# Editing a nanobody against prefoldin subunit alpha

The target is prefoldin subunit alpha: MSYSLYQFNGFGELLKYLDSQIESLQKTLEQLEQRYEAVKVRAEKMREIERVLEELMGEKLSPLNEVDYMGLKLVINARAIDELAVLEETIESQRDILDSLVNVRDAIQKLSEHLQGYDGIPILVQLVNGVPVRILLKETE

The starting binder is a 114-residue nanobody: QVQLVESGGGLVQAGGSLRLSCAASGSTSRIIRMGWYRQAPGKQRELVAAIFKYGSIDYADSVKGRFTLSRDNAKNTVYLQMNSLKPEDTAVYYCNVSETRQYWGQGTQVTVSS

Predicted starting complex, target first:
């Protein structure tokens, strides 16, 4: 969980900020997806080989190529299937954040249409993992 | 789901122009990016141009100054105006639309003859 607190001069500034963050995240996600496709063919071949070997040996392969060092996980002799697994997890997490950002951005847009008296008035926004979760509307007097 | 309808491809002489169109329909309220990729035989699919819902436009270096991407937000349609076409621009051009997932058109062939 990553908490941050930012101040914006009204909803217009907040929306501009969120639009920039959505664009940046979409570009990052596209790069991850391109890498995913580049690695996918190699990883699928390795998974097929592992499945055949597991059937022949009558037990699951347990490649202990990951060690924990002071809270960091080190993958020794990382293969295409190891990279694909990390990419899948990372992409799914980034898609969830993007979806939340778009949902909240749309909600804030609708809210701003009903609170036009706050245009240019400072607001505080709490974010968790870059997604707004709380907006503090300061008293005008 | 998003459905994509592409049009405007074809055969053109070098130096000529084509205009591609891609209309998105279905669940379109969540679209954040629309654009075009291309894939020549034996090559990887590459970005040509994309426009974000919030205004920025990206172009591949190879098409800057020759191609112009525009968007009709009311129709959820993007247009790619391709001028000064070169044989190297020969490829299948794919419409791409993104929300949290990506959607791809079936592709339209653009062929530029010498």

Numbering runs sequentially along each chain rather than by an antibody scheme, and residues are the nanobody's unless assigned to the target. All structures and outcomes here are predictions from computer models of the complex, not measurements.

The site is helical and rich in charge. One target stretch presents Asp19, Ile22, Glu23, Gln26, Lys27, Glu30 and Glu33, and another presents Arg95, Leu98, Asp99, Val102, Arg105 and Asp106. All three binding loops, CDR1 to CDR3, reach this surface, as does framework Tyr37. Each design is built on and compared with the template, the best design so far.

## Valine in place of Tyr54

Tyr54 in CDR2 rests against target Asp19, Ile22 and Arg105. Putting valine there is computed to be unfavorable, and the nanobody has no reliable placement. A short, branched side chain probably cannot span the surface that the ring covers.

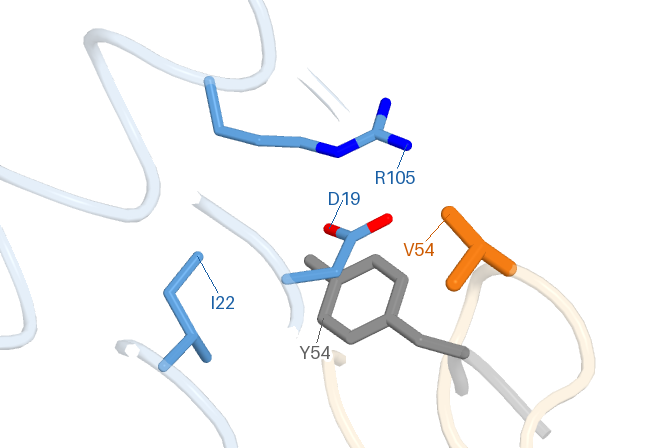
Valine (orange) in place of Tyr54 (gray), with target Asp19, Ile22 and Arg105 in blue. In every panel, a dashed line is a polar contact in that particular model; the text follows the consensus of the predictions, so the two can differ.

## Pro32, Lys54 and Gly56

This design puts proline in place of Ile32, lysine in place of Tyr54 and glycine in place of Ser56. Ile32 in CDR1 touches target Gln26, Leu98 and Val102, while Ser56 in CDR2 hydrogen-bonds to target Glu23.

The modelled interface deteriorates, and no clear pose emerges. Lost packing or altered loop flexibility could be responsible, but the edits cannot be judged separately.

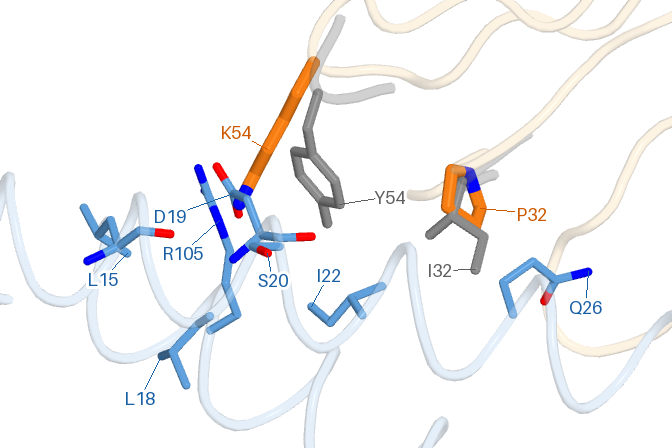
Pro32 and Lys54 laid onto the template's pose, near target Asp19, Ile22, Gln26 and Arg105.

## Tryptophan in place of Phe52

Phe52 in CDR2 lies against target Glu23 and Lys27. With tryptophan there, the modelled interface improves, and this design becomes the template.

Trp52 keeps both contacts and also reaches target Gln26. Arg33 gains a hydrogen bond to that glutamine, while Gln102 loses its bond to target Glu33. The larger ring probably covers more of the helix, where even polar side chains offer carbon stems to pack against.

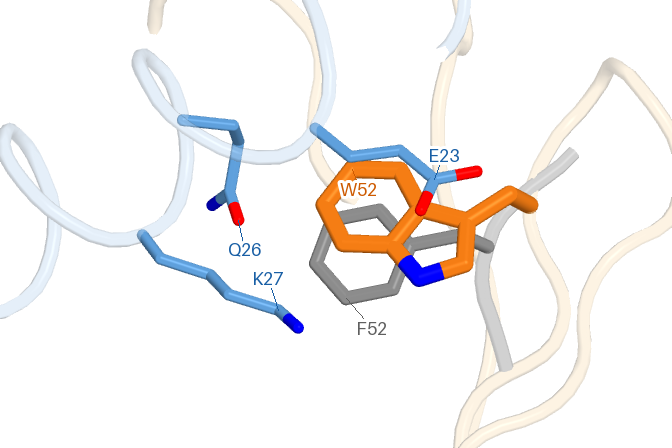
Tryptophan in place of Phe52, beside target Glu23, Gln26 and Lys27.

## Arginine in place of Trp52

Arginine replaces the ring lying across target Glu23, Gln26 and Lys27. The edit is computed to be strongly unfavorable and leaves the pose uncertain. Although arginine could pair with the glutamate, it may supply too little flat surface and repel the lysine.

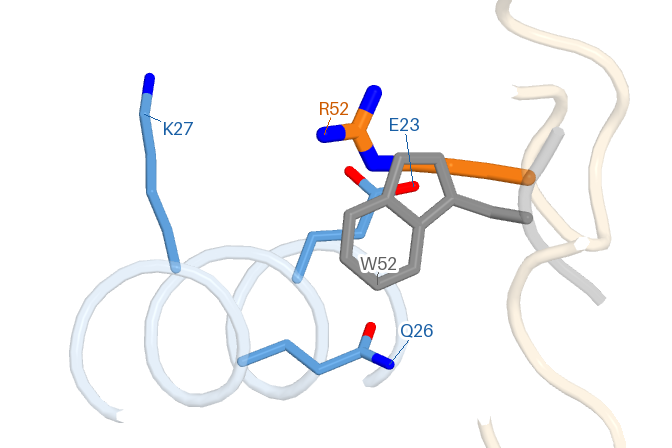
Arginine in place of Trp52, with target Glu23, Gln26 and Lys27.

## Glu33, Lys52 and His53

Here glutamate stands in place of Arg33, lysine in place of Trp52 and histidine in place of Lys53. In the template, Arg33 in CDR1 bonds to target Gln26 and forms a salt bridge with target Glu30, and Lys53 pairs with target Asp106.

The modelled interface deteriorates sharply, with no dependable pose. Losing the ring while disturbing both salt bridges is a plausible cause.

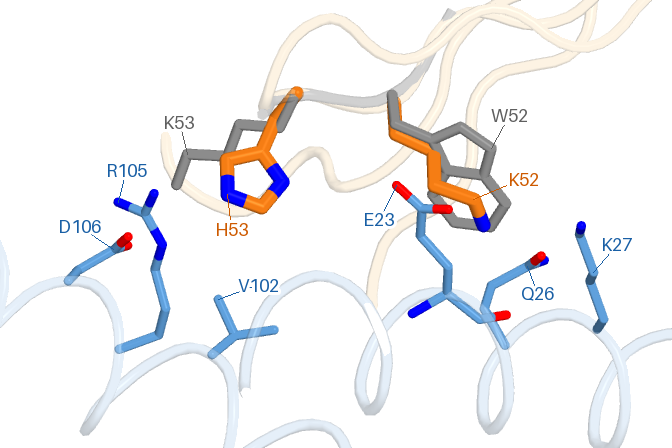
His53 and Lys52 laid onto the template's pose, near target Glu23, Gln26, Lys27 and Asp106.

## Lysine in place of Tyr54

Lysine now replaces the tyrosine touching target Asp19, Ile22 and Arg105, with no accompanying edit. This is computed to be unfavorable. The nanobody adopts a different pose, with Lys54 against target Asp106, which suggests that the ring helps set the original orientation.

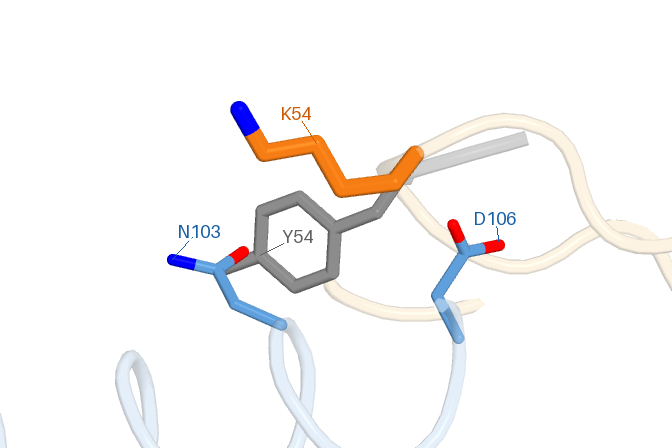
Lysine in place of Tyr54 near target Asn103 and Asp106, with the template laid onto the new pose.

## Leucine in place of Tyr54

Leucine offers nonpolar bulk where the same ring meets target Ile22 and its charged neighbours. The modelled interface deteriorates greatly.

The pose shifts, leaving Leu54 against target Asn103 and Asp106, with backbone hydrogen bonds to target Asp106 and Lys110. Arg30 loses its bonds to target Asp99 and Asn103 and approaches the like charge of target Arg95, while Ile32 leaves target Gln26. Hydrophobicity alone apparently cannot hold the loops in register.

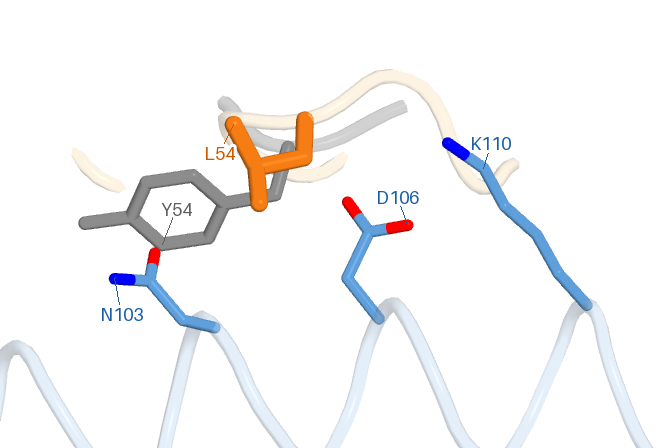
Leucine in place of Tyr54 near target Asn103, Asp106 and Lys110, with the template laid onto the new pose.

## Leucine in place of Trp52

At position 52, leucine takes over from the tryptophan covering target Glu23, Gln26 and Lys27. The result is computed to be very unfavorable, and the nanobody cannot be placed with confidence. Since both leucine and arginine fall short, a broad aromatic face seems to matter here.

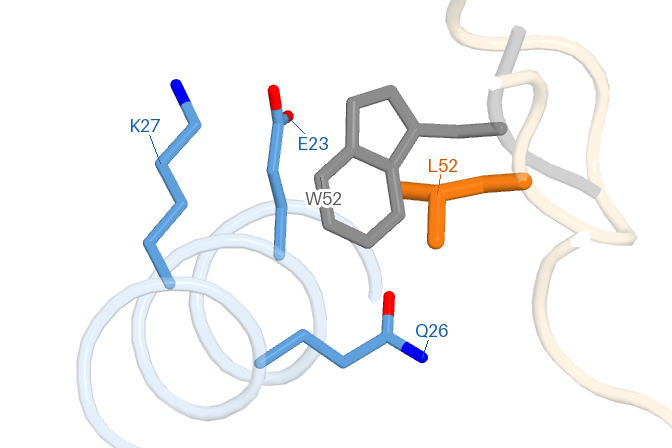
Leucine in place of Trp52, beside target Glu23, Gln26 and Lys27.

## Ala98 and Asp99

In CDR3, alanine goes in place of Ser98 and aspartate in place of Glu99. Ser98 touches and hydrogen-bonds to target Gln26, whereas Glu99 only grazes target Leu98.

The pair is computed to be favorable, and both edits join Trp52 in the template. The new residues make only light contact, but Gln102 regains its hydrogen bond to target Glu33. Smaller side chains may let the loop settle better, though their own contacts do not explain the gain.

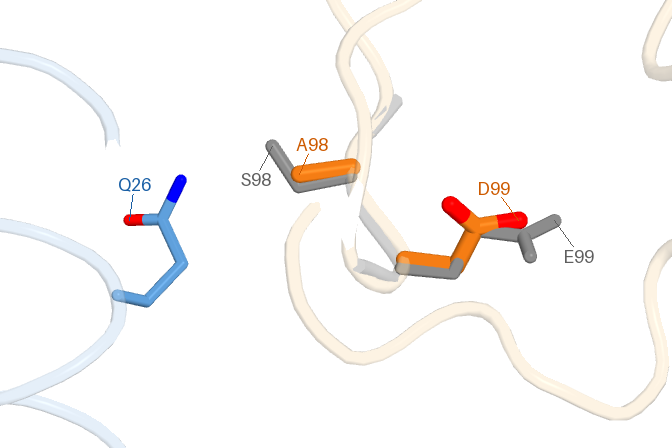
Alanine in place of Ser98 and aspartate in place of Glu99, near target Gln26.

## Thr30, Lys33 and Asn102

This design has threonine in place of Arg30, lysine in place of Arg33 and asparagine in place of Gln102. Arg30 in CDR1 bonds to target Asp99 and Asn103, and Arg33 to target Gln26 and Glu30. Gln102 in CDR3 touches target Glu30 and bonds to target Glu33.

The modelled interface improves, and all three edits are carried forward. Thr30 makes no lasting contact, and Lys33 keeps the arginine's partners. Asn102 hydrogen-bonds to target Gln26 and Glu33, adds a backbone bond to the latter, and packs against target Glu30 and Glu33. Elsewhere, Trp52 loses touch with target Lys27, and Asp58 nears the like charge of target Glu23. The richer network around Asn102 may outweigh these costs, but no design isolates it.

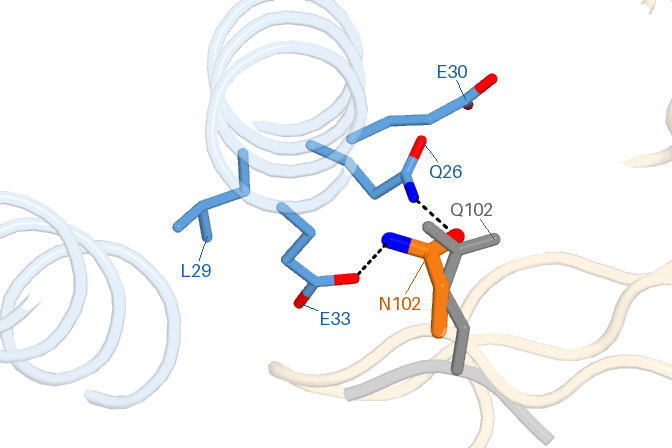
Asparagine in place of Gln102, with target Gln26, Leu29, Glu30 and Glu33.

## Arg33, Phe54 and Val101

Arginine returns in place of Lys33, with phenylalanine in place of Tyr54 and valine in place of Arg101. Lys33 pairs with target Glu30, Tyr54 now also hydrogen-bonds to target Asp106, and Arg101 in CDR3 lies against target Arg95 despite their shared charge.

Together these edits are computed to be highly unfavorable, and the pose is unresolved. Phenylalanine lacks tyrosine's hydrogen-bonding hydroxyl, which may matter, although either other edit could contribute.

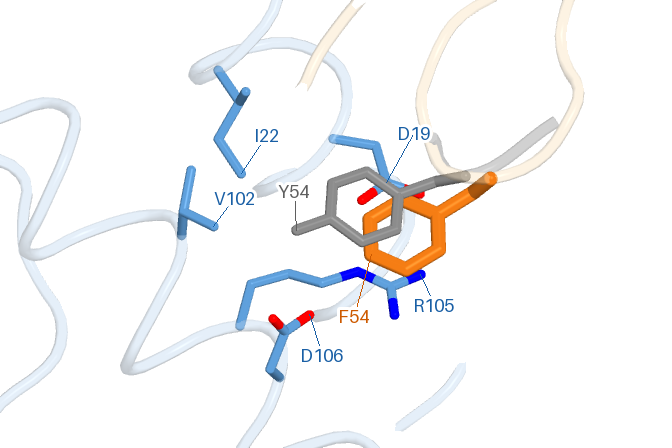
Phe54 laid onto the template's pose, near target Asp19, Ile22, Arg105 and Asp106.

## Leu52, Leu54 and Gln100

Leucines go in place of Trp52 and Tyr54, the two packing rings of CDR2, and glutamine in place of Thr100. That CDR3 threonine nestles against target Arg95, Leu98 and Asp99, with a backbone hydrogen bond to the arginine.

The modelled interface deteriorates severely, leaving no trustworthy contacts to read. Each leucine is already unfavorable alone on an earlier template, so this says little about glutamine.

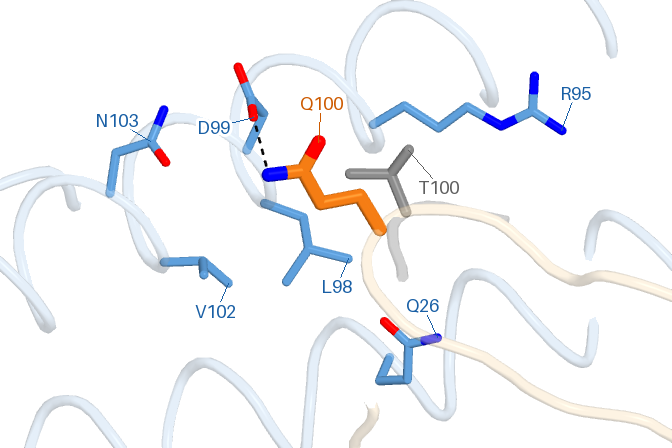
Glutamine in place of Thr100, near target Arg95, Leu98 and Asp99.

## Lys52, Asn56 and Glu101

The edits are lysine in place of Trp52, asparagine in place of Ser56 and glutamate in place of Arg101. Trp52 and Ser56 both contact target Glu23, and Arg101 meets target Arg95.

The combination is computed to be strongly unfavorable and yields no settled pose. Glutamate could in principle attract the target arginine, but any benefit is probably swamped by the loss of tryptophan.

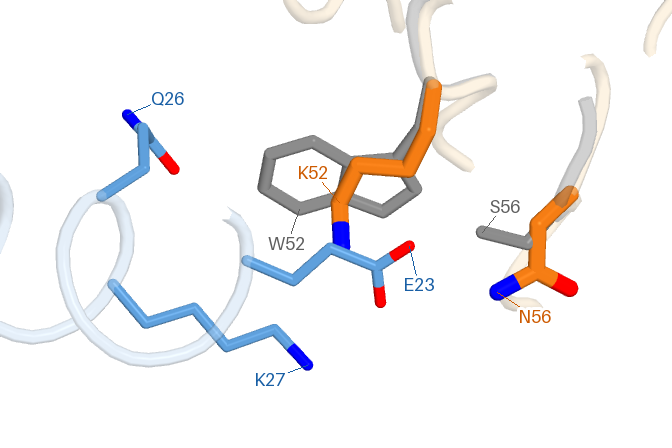
Lys52 and Asn56 laid onto the template's pose, beside target Glu23, Gln26 and Lys27.

## Val32 and Leu101

Valine in place of Ile32 shortens the side chain between target Gln26, Leu98 and Val102. Leucine in place of Arg101 removes the positive charge beside target Arg95.

The modelled interface deteriorates markedly. Leu101 still touches that arginine, but Val32 only brushes target Gln26 and Val102. Asn102 also loses its packing with target Glu30 and its backbone bond to target Glu33, although Trp52 regains target Lys27. An underfilled hydrophobic patch is a likely contributor.

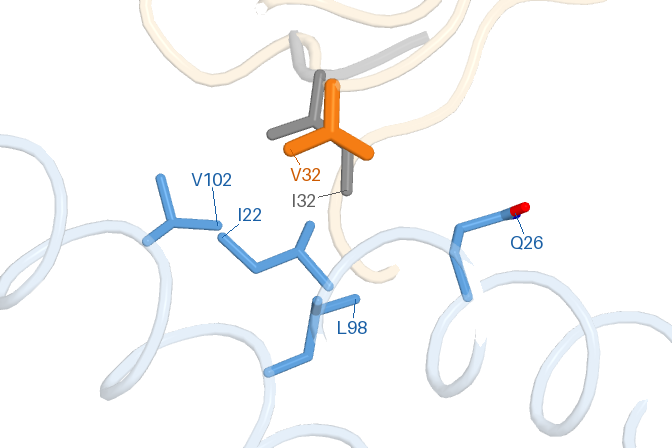
Valine in place of Ile32, with target Ile22, Gln26, Leu98 and Val102.

## Leu32 and Glu101

Leucine in place of Ile32 changes the branching against the same patch, and glutamate in place of Arg101 reverses the charge facing target Arg95. This is computed to be very unfavorable, with no reliable pose. The patch may need isoleucine's shape, or Arg101 may be more useful than its charge suggests.

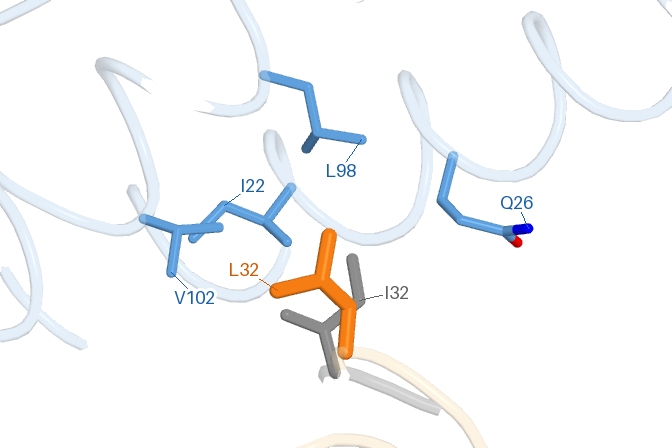
Leu32 laid onto the template's pose, among target Ile22, Gln26, Leu98 and Val102.

## Arg54, Phe56 and Glu58

CDR2 receives arginine in place of Tyr54, phenylalanine in place of Ser56 and glutamate in place of Asp58. Tyr54 spans both target stretches, Ser56 bonds to target Glu23, and Asp58 pairs with target Lys27.

The modelled interface deteriorates steeply. Arg54 forms salt bridges with target Asp19 and Glu23, and Glu58 keeps the bridge to target Lys27, but Phe56 scarcely reaches target Glu23. New charge pairs apparently cannot repay the lost ring packing and hydrogen bonds.

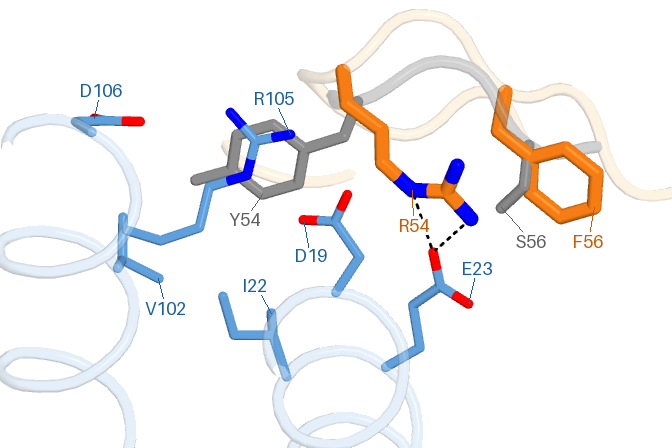
Arg54 and Phe56, with target Asp19, Ile22, Glu23, Arg105 and Asp106.

## Gln54, Arg56 and Glu100

This design places glutamine in place of Tyr54, arginine in place of Ser56 and glutamate in place of Thr100. The old residues' partners include target Ile22, Glu23 and Asp99, respectively.

The set is computed to be highly unfavorable, and its placement is uncertain. Besides removing the ring, it may bring a repelling negative charge close to target Asp99.

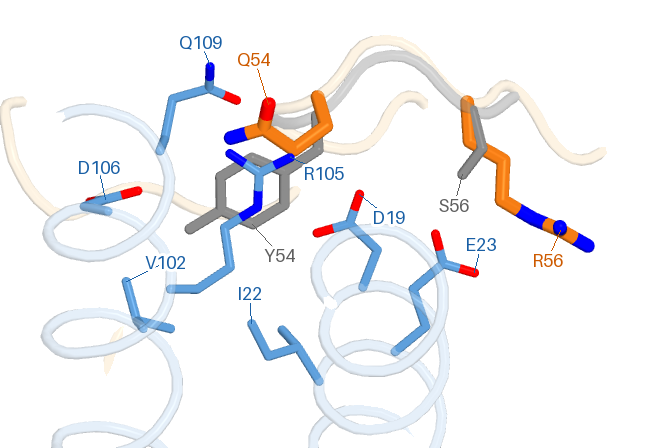
Gln54 and Arg56 laid onto the template's pose, near target Asp19, Ile22, Glu23 and Asp106.

## Thr56 and Gly58

Threonine goes in place of Ser56, which bonds to target Glu23. Glycine goes in place of Asp58, which sits near that glutamate while pairing with target Lys27.

The modelled interface deteriorates. Thr56 only skims target Glu23, and Gly58 has no stable partner. Losing the hydrogen bond and salt bridge probably costs more than relieving the repulsion saves.

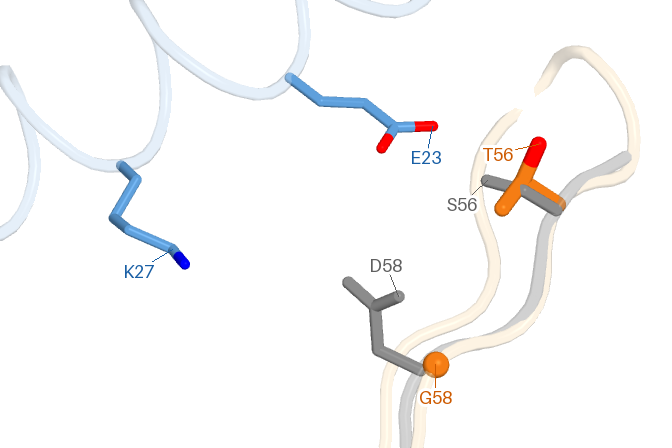
Threonine in place of Ser56 and glycine in place of Asp58, with target Glu23 and Lys27.

## The resulting design and what the target wants

The best design carries Thr30, Lys33, Trp52, Ala98, Asp99 and Asn102. Its modelled interface is confidently placed and greatly improved over the start.

Its sequence is: QVQLVESGGGLVQAGGSLRLSCAASGSTSTIIKMGWYRQAPGKQRELVAAIWKYGSIDYADSVKGRFTLSRDNAKNTVYLQMNSLKPEDTAVYYCNVADTRNYWGQGTQVTVSS

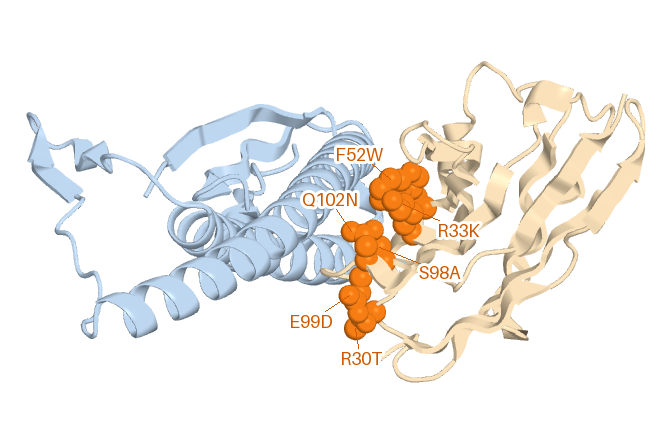
The final complex, with the target pale blue, the nanobody pale orange and the changed side chains as orange spheres.

The predictions favor two aromatic anchors in CDR2: tryptophan at 52 over target Glu23 and Gln26, and tyrosine at 54 across target Asp19, Ile22, Arg105 and Asp106. These preferences have the firmest support, because single edits test them.

Combined edits suggest keeping isoleucine at 32 against target Leu98 and Val102, compact residues at 98 and 99, and threonine at 100. Around that packing, the models favor well-placed polar groups: Lys33 and the unedited Tyr37 at target Glu30, Asn102 at target Gln26 and Glu33, Ser56 at target Glu23, Lys53 at target Asp106 and Asp58 at target Lys27. The salt bridge from position 30 appears dispensable.

The predictions argue against trading either ring for an aliphatic or positively charged side chain. They also give no support to removing Arg101 or Asp58 merely because a like charge is nearby, although both are changed only alongside other residues. Even on this highly charged surface, they favor preserving close packing and hydrogen bonds over adding salt bridges at their expense.